The target is the polymerase beta nucleotidyltransferase domain-containing protein from the Microgenomates group.

Target sequence: MTTIVQNIIPVLEKYGVKKASLFGSYARGTQDQQSDVDILIDPPAGMGIKIVHLQRDLEATLQKKVDVVSYNGISRYMKNNIMSNQVSIL

Starting minibinder sequence: MSDYELFLRQLHRNYRKEVVDRFFELLKAGELSDEQIDEFRNELNRIFGGMDKEEFVEFVRSN

The predicted pose of the binder on its target:
């Protein structure tokens, strides 16, 4: 847990992200070696297409599948689950 | 998976596939006005933190 967060933070900072959380299995502590790393971000001004560059950099750094989701793009269904199970990391 | 395909997956979380696909087809064909492009970008700006118009258009048209 701590090691993965320590590796995530520098990549988020490279892209100017100032607020992020883990959600999904890593937030619940139910992850295994095949689990995706689910990361919720508040995108900085001007991010746009760079959200996919961020996702690729995180995948390369962590050597795991990463799913990056914007706080502003959470569906109503995901919002209830995410709000009750997120772990702030940045 | 290409950057284009990853970006489409991000959009499909928020919009129906056929709407996105039709918009991108028209954008590639040069059949959208600046106003129509701006309306779509306004929706995406909230989700993605703002999107440079020239960068967005070039990204779509190069794929």

Nothing here has been tested at the bench: all structures and all effects on binding are a model's predictions.

## Positions 41 and 45

What happens when the binder's third helix takes two mutations, arginine 41 to valine and asparagine 45 to aspartate?

The pair is predicted to be helpful, and this mutant becomes the incumbent, the design on which further mutations are made. Neither position touches the target consistently, before or after. Binder Met51 gains a contact with target Ile49, but the contacts offer no direct explanation, and neither mutation can be credited alone.

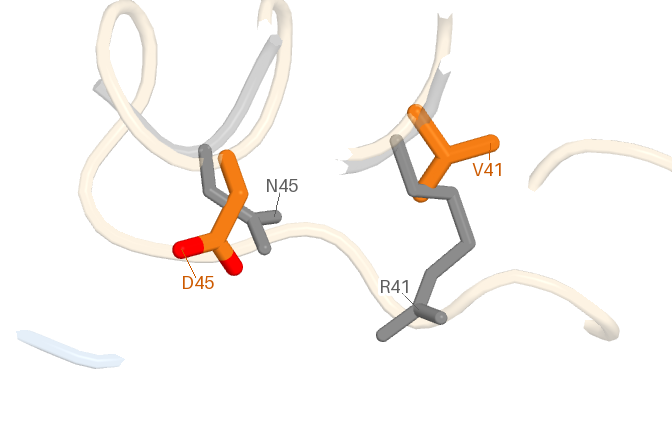
Arginine 41 to valine and asparagine 45 to aspartate, with old side chains gray and new ones orange; target residues, blue in close-ups, are too distant to appear. In every panel, a dashed line is a polar contact in that particular model; some don't hold up in repeat predictions, and the text doesn't count them.

## Positions 1 and 55

How does the binder respond to methionine 1 to glutamine, at its tip, with glutamate 55 to arginine in helix 4?

These mutations are predicted to be harmless but no improvement, so the incumbent stays. Residue 1 hydrogen-bonds to target Arg56 through its backbone, which glutamine can also do. Binder residue 55 loses its contact with target Ile49, and binder Leu6 its contact with target Arg56, apparently at little net cost.

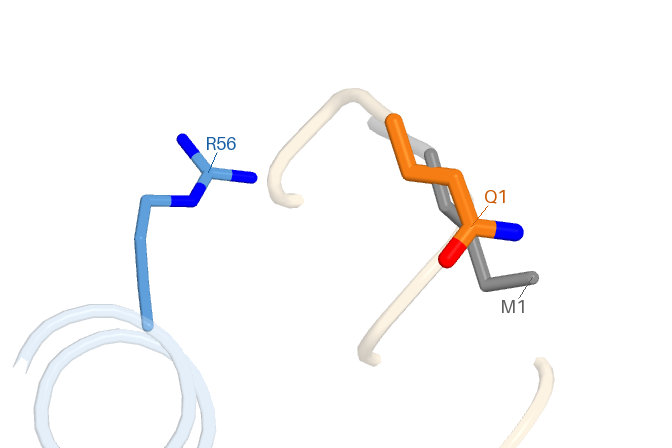
Methionine 1 to glutamine, beside target Arg56.

## Positions 48 and 56

What follows from phenylalanine 48 to glutamate in helix 3, together with phenylalanine 56 to leucine in helix 4?

The combination is expected to reduce affinity sharply and is dropped. In the incumbent, Phe48 rests against target Gly48 and Ile51 and shares a backbone hydrogen bond with that glycine, while binder Phe56 only grazes target Ile49. The mutant cannot be placed reliably on the target. A charge on this nonpolar patch is a likely cause, though the mutation at 56 may contribute.

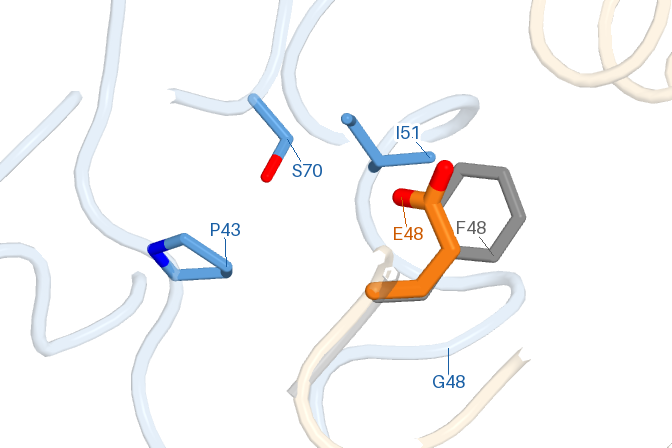
Phenylalanine 48 to glutamate, with target Pro43, Gly48, Ile51 and Ser70.

## Positions 6 and 59

How does a mutant fare with leucine 6 to methionine in helix 1 and phenylalanine 59 to lysine in helix 4?

The change is predicted to be very harmful, and the incumbent stands. Binder Leu6 normally lies against target Val52 and Arg56, and binder Phe59 against target Ile49. No dependable bound arrangement emerges for the mutant. Lysine is probably a poor substitute for a ring beside an isoleucine, but the two mutations cannot be separated.

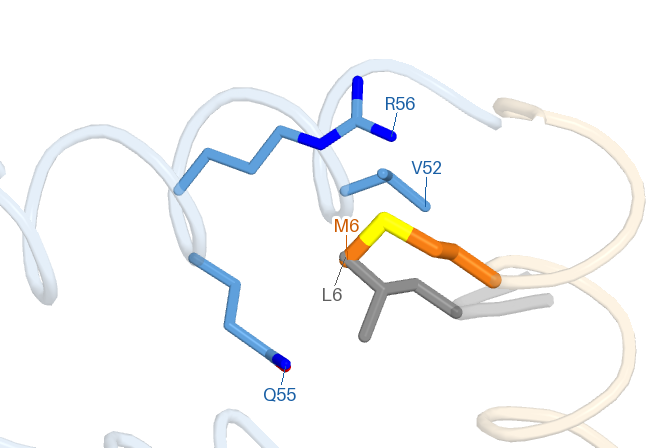
Leucine 6 to methionine, near target Val52, Gln55 and Arg56.

## Positions 10 and 14

What do glutamine 10 to valine and asparagine 14 to serine, both in helix 1, do together?

Predicted affinity is about the same, and the mutant is not kept. Valine retains the contact with target Ile51 but cannot make glutamine's hydrogen bond to the backbone of target Val68. Serine, like asparagine, touches target Gly73 and bonds to its backbone. Binder Phe7 now reaches target Ile51, and binder Arg9 meets target Lys65 and forms a salt bridge with Glu59. The gains and the loss may cancel.

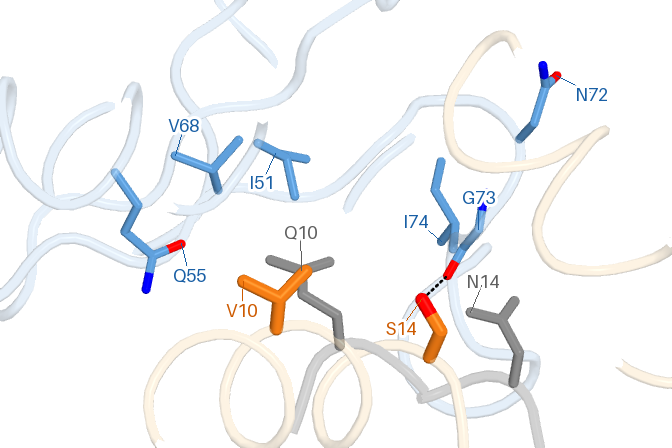
Glutamine 10 to valine and asparagine 14 to serine, with target residues including Ile51, Gln55, Val68 and Gly73.

## Position 13

Does lysine behave differently from arginine in helix 1, in the mutation arginine 13 to lysine?

The swap is expected to enhance affinity, and Lys13 joins the incumbent. Both side chains form a salt bridge with target Asp67 and lean on target Val69. A positive charge suits that acidic neighbor, but the contacts do not explain the preference for lysine.

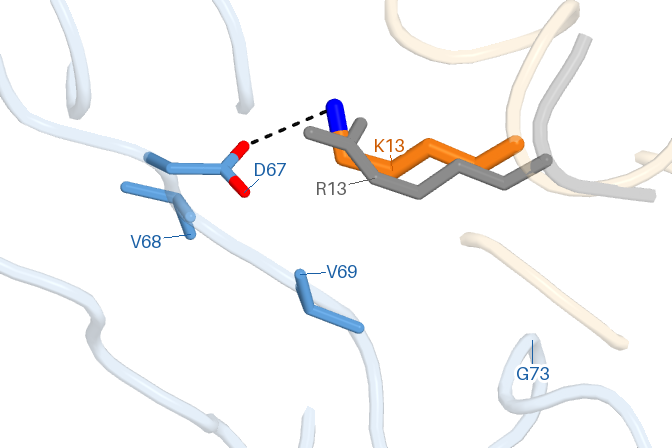
Arginine 13 to lysine, with target Asp67, Val68, Val69 and Gly73.

## Position 7

What is the effect of phenylalanine 7 to methionine, in helix 1?

This mutation is predicted to be harmful, so Phe7 stays. Methionine reaches the same target residues, Ile49 and Val52, and binder Lys13 even gains a hydrogen bond to the backbone of target Val68. A broad, rigid ring may cover this hydrophobic surface better than a flexible chain does.

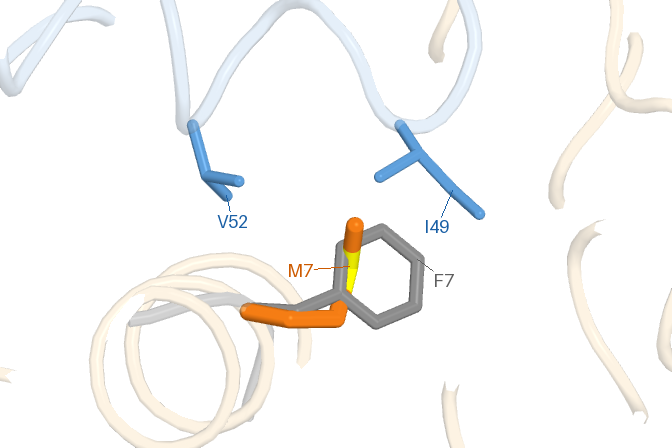
Phenylalanine 7 to methionine, beside target Ile49 and Val52.

## Position 46

What comes of arginine 46 to glycine, which removes a side chain from helix 3?

The removal is predicted to be harmless, though without benefit, and the incumbent keeps Arg46. Either residue hydrogen-bonds to target Asn72 through its own backbone, which probably explains why the side chain matters little.

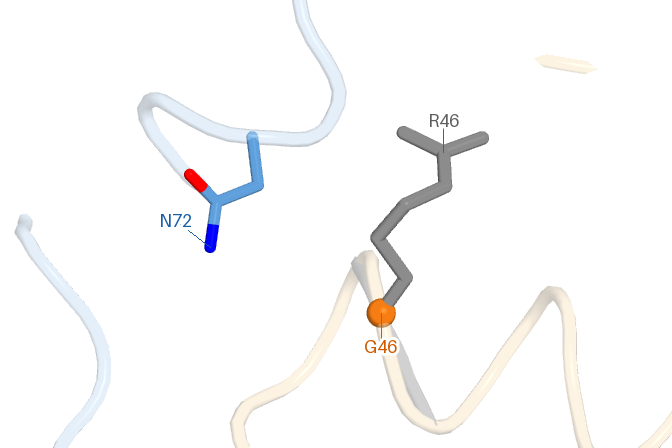
Arginine 46 to glycine, next to target Asn72.

## Position 3

How does the binder take aspartate 3 to arginine, at the start of helix 1?

The mutation is expected to reduce affinity greatly and is discarded. Binder Asp3 touches target Val52, hydrogen-bonds to His53 and forms a salt bridge with Arg56. Arginine still lies against target Val52 and His53, but both polar interactions vanish. Replacing the partner of a positive residue with another positive residue is the likely problem.

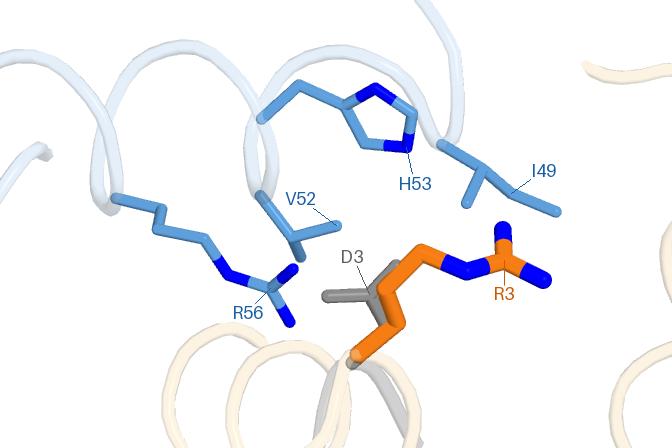
Aspartate 3 to arginine, with target Ile49, Val52, His53 and Arg56.

## Positions 10 and 14 again

What if helix 1 carries glutamine 10 to isoleucine and asparagine 14 to histidine?

Together they are predicted to be helpful, and both enter the incumbent. Binder Ile10 gives up the hydrogen bond to target Val68 but nestles against Ile51, Val52 and Gln55. Binder His14 keeps the contact with target Gly73, adds Val69 and hydrogen-bonds to the backbone of Ser70.

Nearby, binder Leu6 reaches target Gln55, binder Phe7 reaches target Ile51, and binder Arg9 pairs with target Glu59. Binder Asp3 loses its bond to target His53, and binder Lys13 leaves target Val69. Broader nonpolar contact plausibly outweighs the losses, although this mutant alone cannot apportion the credit.

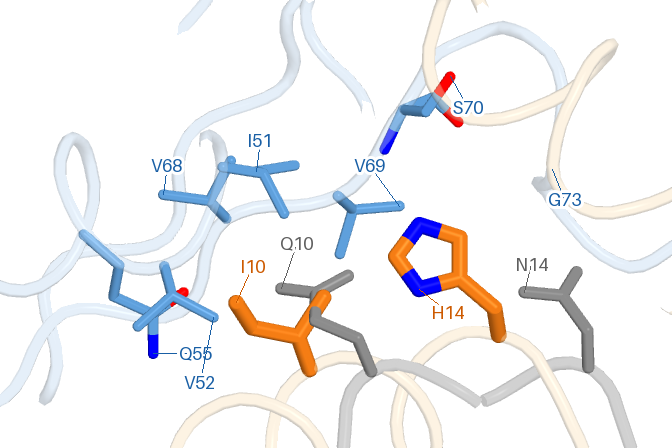
Glutamine 10 to isoleucine and asparagine 14 to histidine, with target Ile51, Val52, Gln55, Val68, Val69, Ser70 and Gly73.

## Positions 8 and 17

What results from leucine 8 to lysine in helix 1, combined with lysine 17 to proline in helix 2?

The pair is expected to reduce affinity and is left behind. Neither position has a lasting contact with the target in either design, so the interface gives no explanation. Proline can disrupt a helix and losing a leucine can loosen a core, so the binder's own fold may suffer.

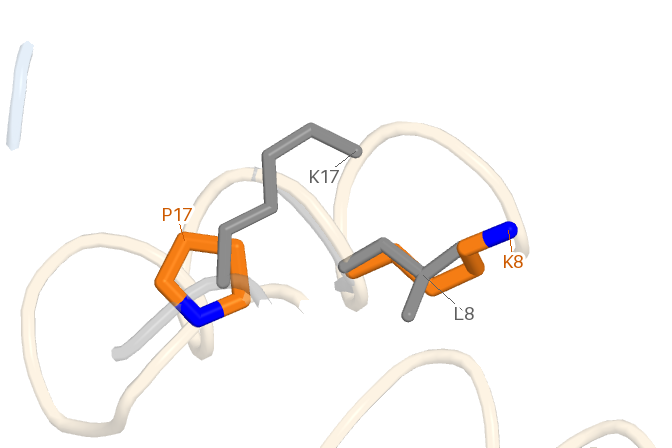
Leucine 8 to lysine and lysine 17 to proline, with no target residue near enough to show.

## Position 10

What does isoleucine 10 to glutamine do, restoring the original helix 1 residue while binder His14 remains?

The reversal is predicted to be very harmful, and Ile10 stays. Glutamine still touches target Ile51 and hydrogen-bonds to Gln55 and the Val68 backbone, but loses Val52. Binder Asp3 regains its bond to target His53, and binder His14 bonds to the backbone of target Gly73. However, the contacts that binder Leu6, Phe7 and Arg9 had gained disappear.

This mutant isolates position 10. With His14 present, isoleucine's hydrophobic fit appears to be worth more than the added hydrogen bonds, perhaps because polar groups must give up bonds to water in order to make them.

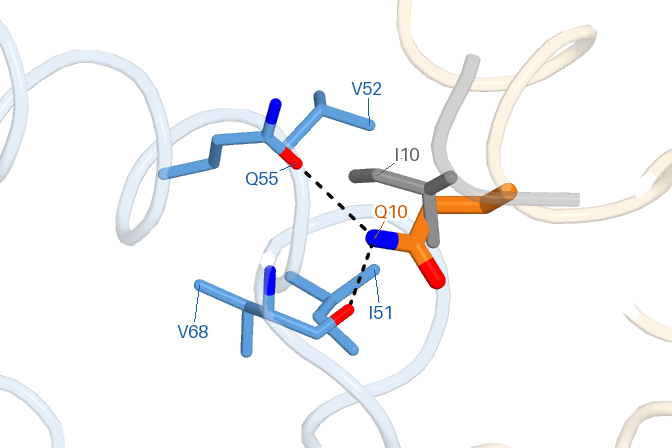
Isoleucine 10 to glutamine, among target Ile51, Val52, Gln55 and Val68.

## Position 55

How does glutamate 55 to phenylalanine, in helix 4, compare with the incumbent?

It is expected to enhance affinity, and the mutant takes over. Both residues touch target Ile49, but an aromatic ring is presumably a better neighbor for isoleucine than a carboxylate. The binder's nearby loop also adjusts: Gly49 gains a backbone hydrogen bond with target Met47, while binder Gly50 loses its bond with target Gly48. Contacts of binder Phe7 with target Ile51 and of binder Met51 with target Ile49 also lapse.

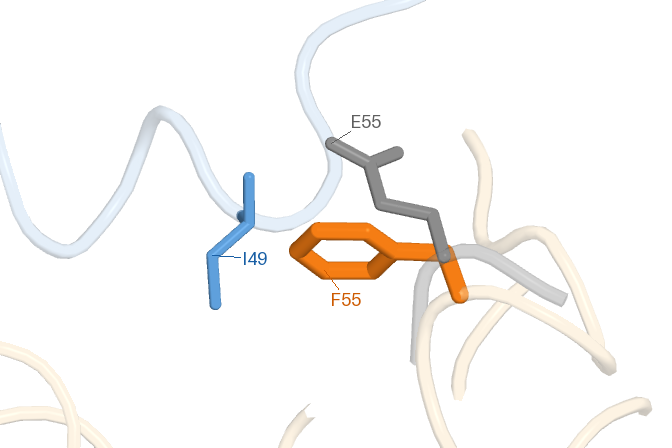
Glutamate 55 to phenylalanine, beside target Ile49.

## Position 13 again

What happens with lysine 13 to aspartate, a charge reversal in helix 1?

The mutation is predicted to be harmful, and the incumbent retains lysine. The salt bridge to target Asp67 gives way to two negative charges close together, and binder Arg9 loses its own salt bridge to Asp67. Together with the earlier arginine, this suggests that the site prefers a positive side chain.

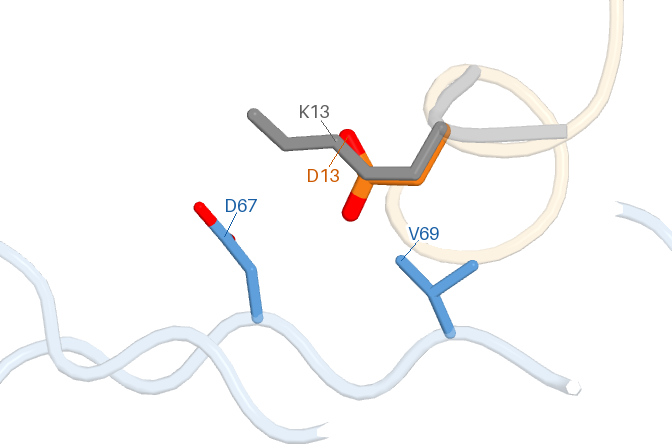
Lysine 13 to aspartate, with target Asp67 and Val69.

## Position 49

What does glycine 49 to phenylalanine do in the loop after the binder's third helix?

It is expected to reduce affinity steeply, so glycine stays. On paper the interface grows. Phenylalanine keeps the backbone hydrogen bonds to target Gly46 and Met47, adds another to Gly48, and touches Pro43, Pro44, Ala45 and Asn72, while binder Phe48 reaches target Ser70. These contacts do not account for the outcome. The loop may need a backbone shape that glycine adopts easily and a bulky residue only with strain.

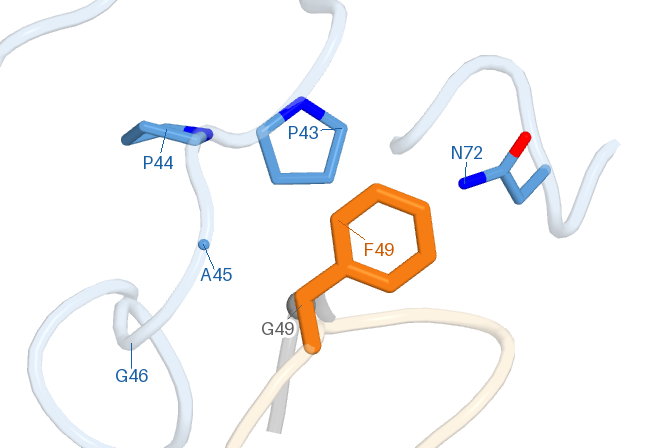
Glycine 49 to phenylalanine, with target Pro43, Pro44, Ala45, Gly46 and Asn72.

## Position 47

How does isoleucine 47 to leucine, in helix 3, turn out?

This exchange is predicted to be harmful and is not adopted. The backbone hydrogen bond to target Ser70 survives, but the residue now rests on target Asn72 instead of Gly73. Because the two side chains are isomers, shape probably matters here, with isoleucine's branch near the backbone fitting better.

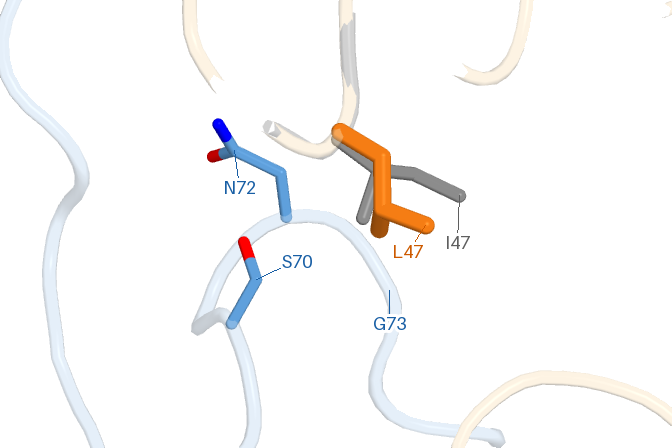
Isoleucine 47 to leucine, near target Ser70, Asn72 and Gly73.

## Positions 6 and 55

What about leucine 6 to phenylalanine in helix 1, alongside phenylalanine 55 to methionine in helix 4?

The two are expected to reduce affinity, leaving the incumbent in place. Binder Phe6 keeps leucine's contacts with target Val52 and Arg56 and extends to Gln55 and Glu59. Binder Met55 still touches target Ile49. The ring could crowd position 6, or methionine could cover Ile49 less well, but neither effect is isolated.

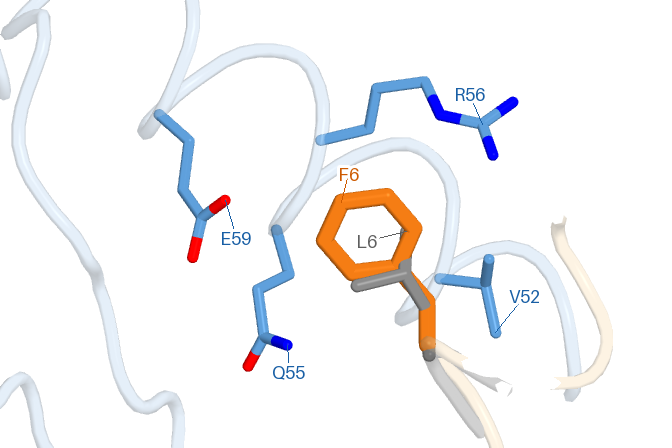
Leucine 6 to phenylalanine, with target Val52, Gln55, Arg56 and Glu59.

## Positions 1 and 48

What is the outcome of methionine 1 to tryptophan, at the binder's tip, with phenylalanine 48 to glutamine in helix 3?

The pair is predicted to be severely harmful and is rejected. In the incumbent, the Met1 backbone bonds to target Arg56, and binder Phe48 sits against target Gly48 and Ile51. The mutant's placement is too uncertain to read contacts from. Suspicion falls on position 48, since both mutants with a polar residue there fare alike, although each carries a second mutation.

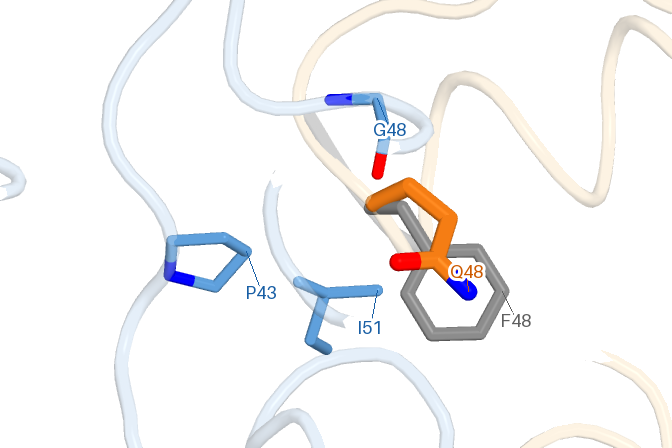
Phenylalanine 48 to glutamine, with target Pro43, Gly48 and Ile51.

## The resulting design

The best design overall is the incumbent established by glutamate 55 to phenylalanine. It also carries glutamine 10 to isoleucine, arginine 13 to lysine, asparagine 14 to histidine, arginine 41 to valine and asparagine 45 to aspartate. It is predicted to bind far better than the starting design, and its interface is modelled with confidence.

Final sequence: MSDYELFLRILHKHYRKEVVDRFFELLKAGELSDEQIDEFVNELDRIFGGMDKEFFVEFVRSN

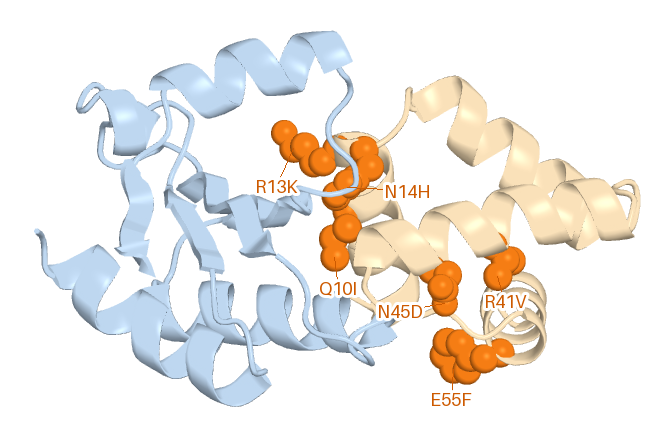
The whole final complex, with the target pale blue, the binder pale orange and side chains that differ from the start as orange spheres.

## What this target wants

The predictions favor hydrophobic cover for target Ile49, Ile51 and Val52. Single mutations support binder Phe7, Ile10 and Phe55, while the case for Leu6, Phe48 and Phe59 rests on their contacts and on double mutants.

Around that patch, they favor complementary charges: aspartate at binder position 3 facing target Arg56, and lysine at position 13 facing target Asp67. In the final model, binder Arg9 also pairs with target Glu59 and Asp67, and binder His14 meets target Val69, Ser70 and Gly73, though neither is shown to help on its own. Where the binder's backbone bonds to the target, the preferred residues are isoleucine at 47 and glycine at 49, whereas the side chain at 46 seems dispensable.

The predictions argue against reversing the charge at binder position 3 or 13, placing glutamine at 10, adding bulk at 49 and, less certainly, putting polar residues at 48 or 59. Even the conservative choices of methionine at 7 and leucine at 47 are disfavored, and extra contacts alone are no reason to expect tighter binding.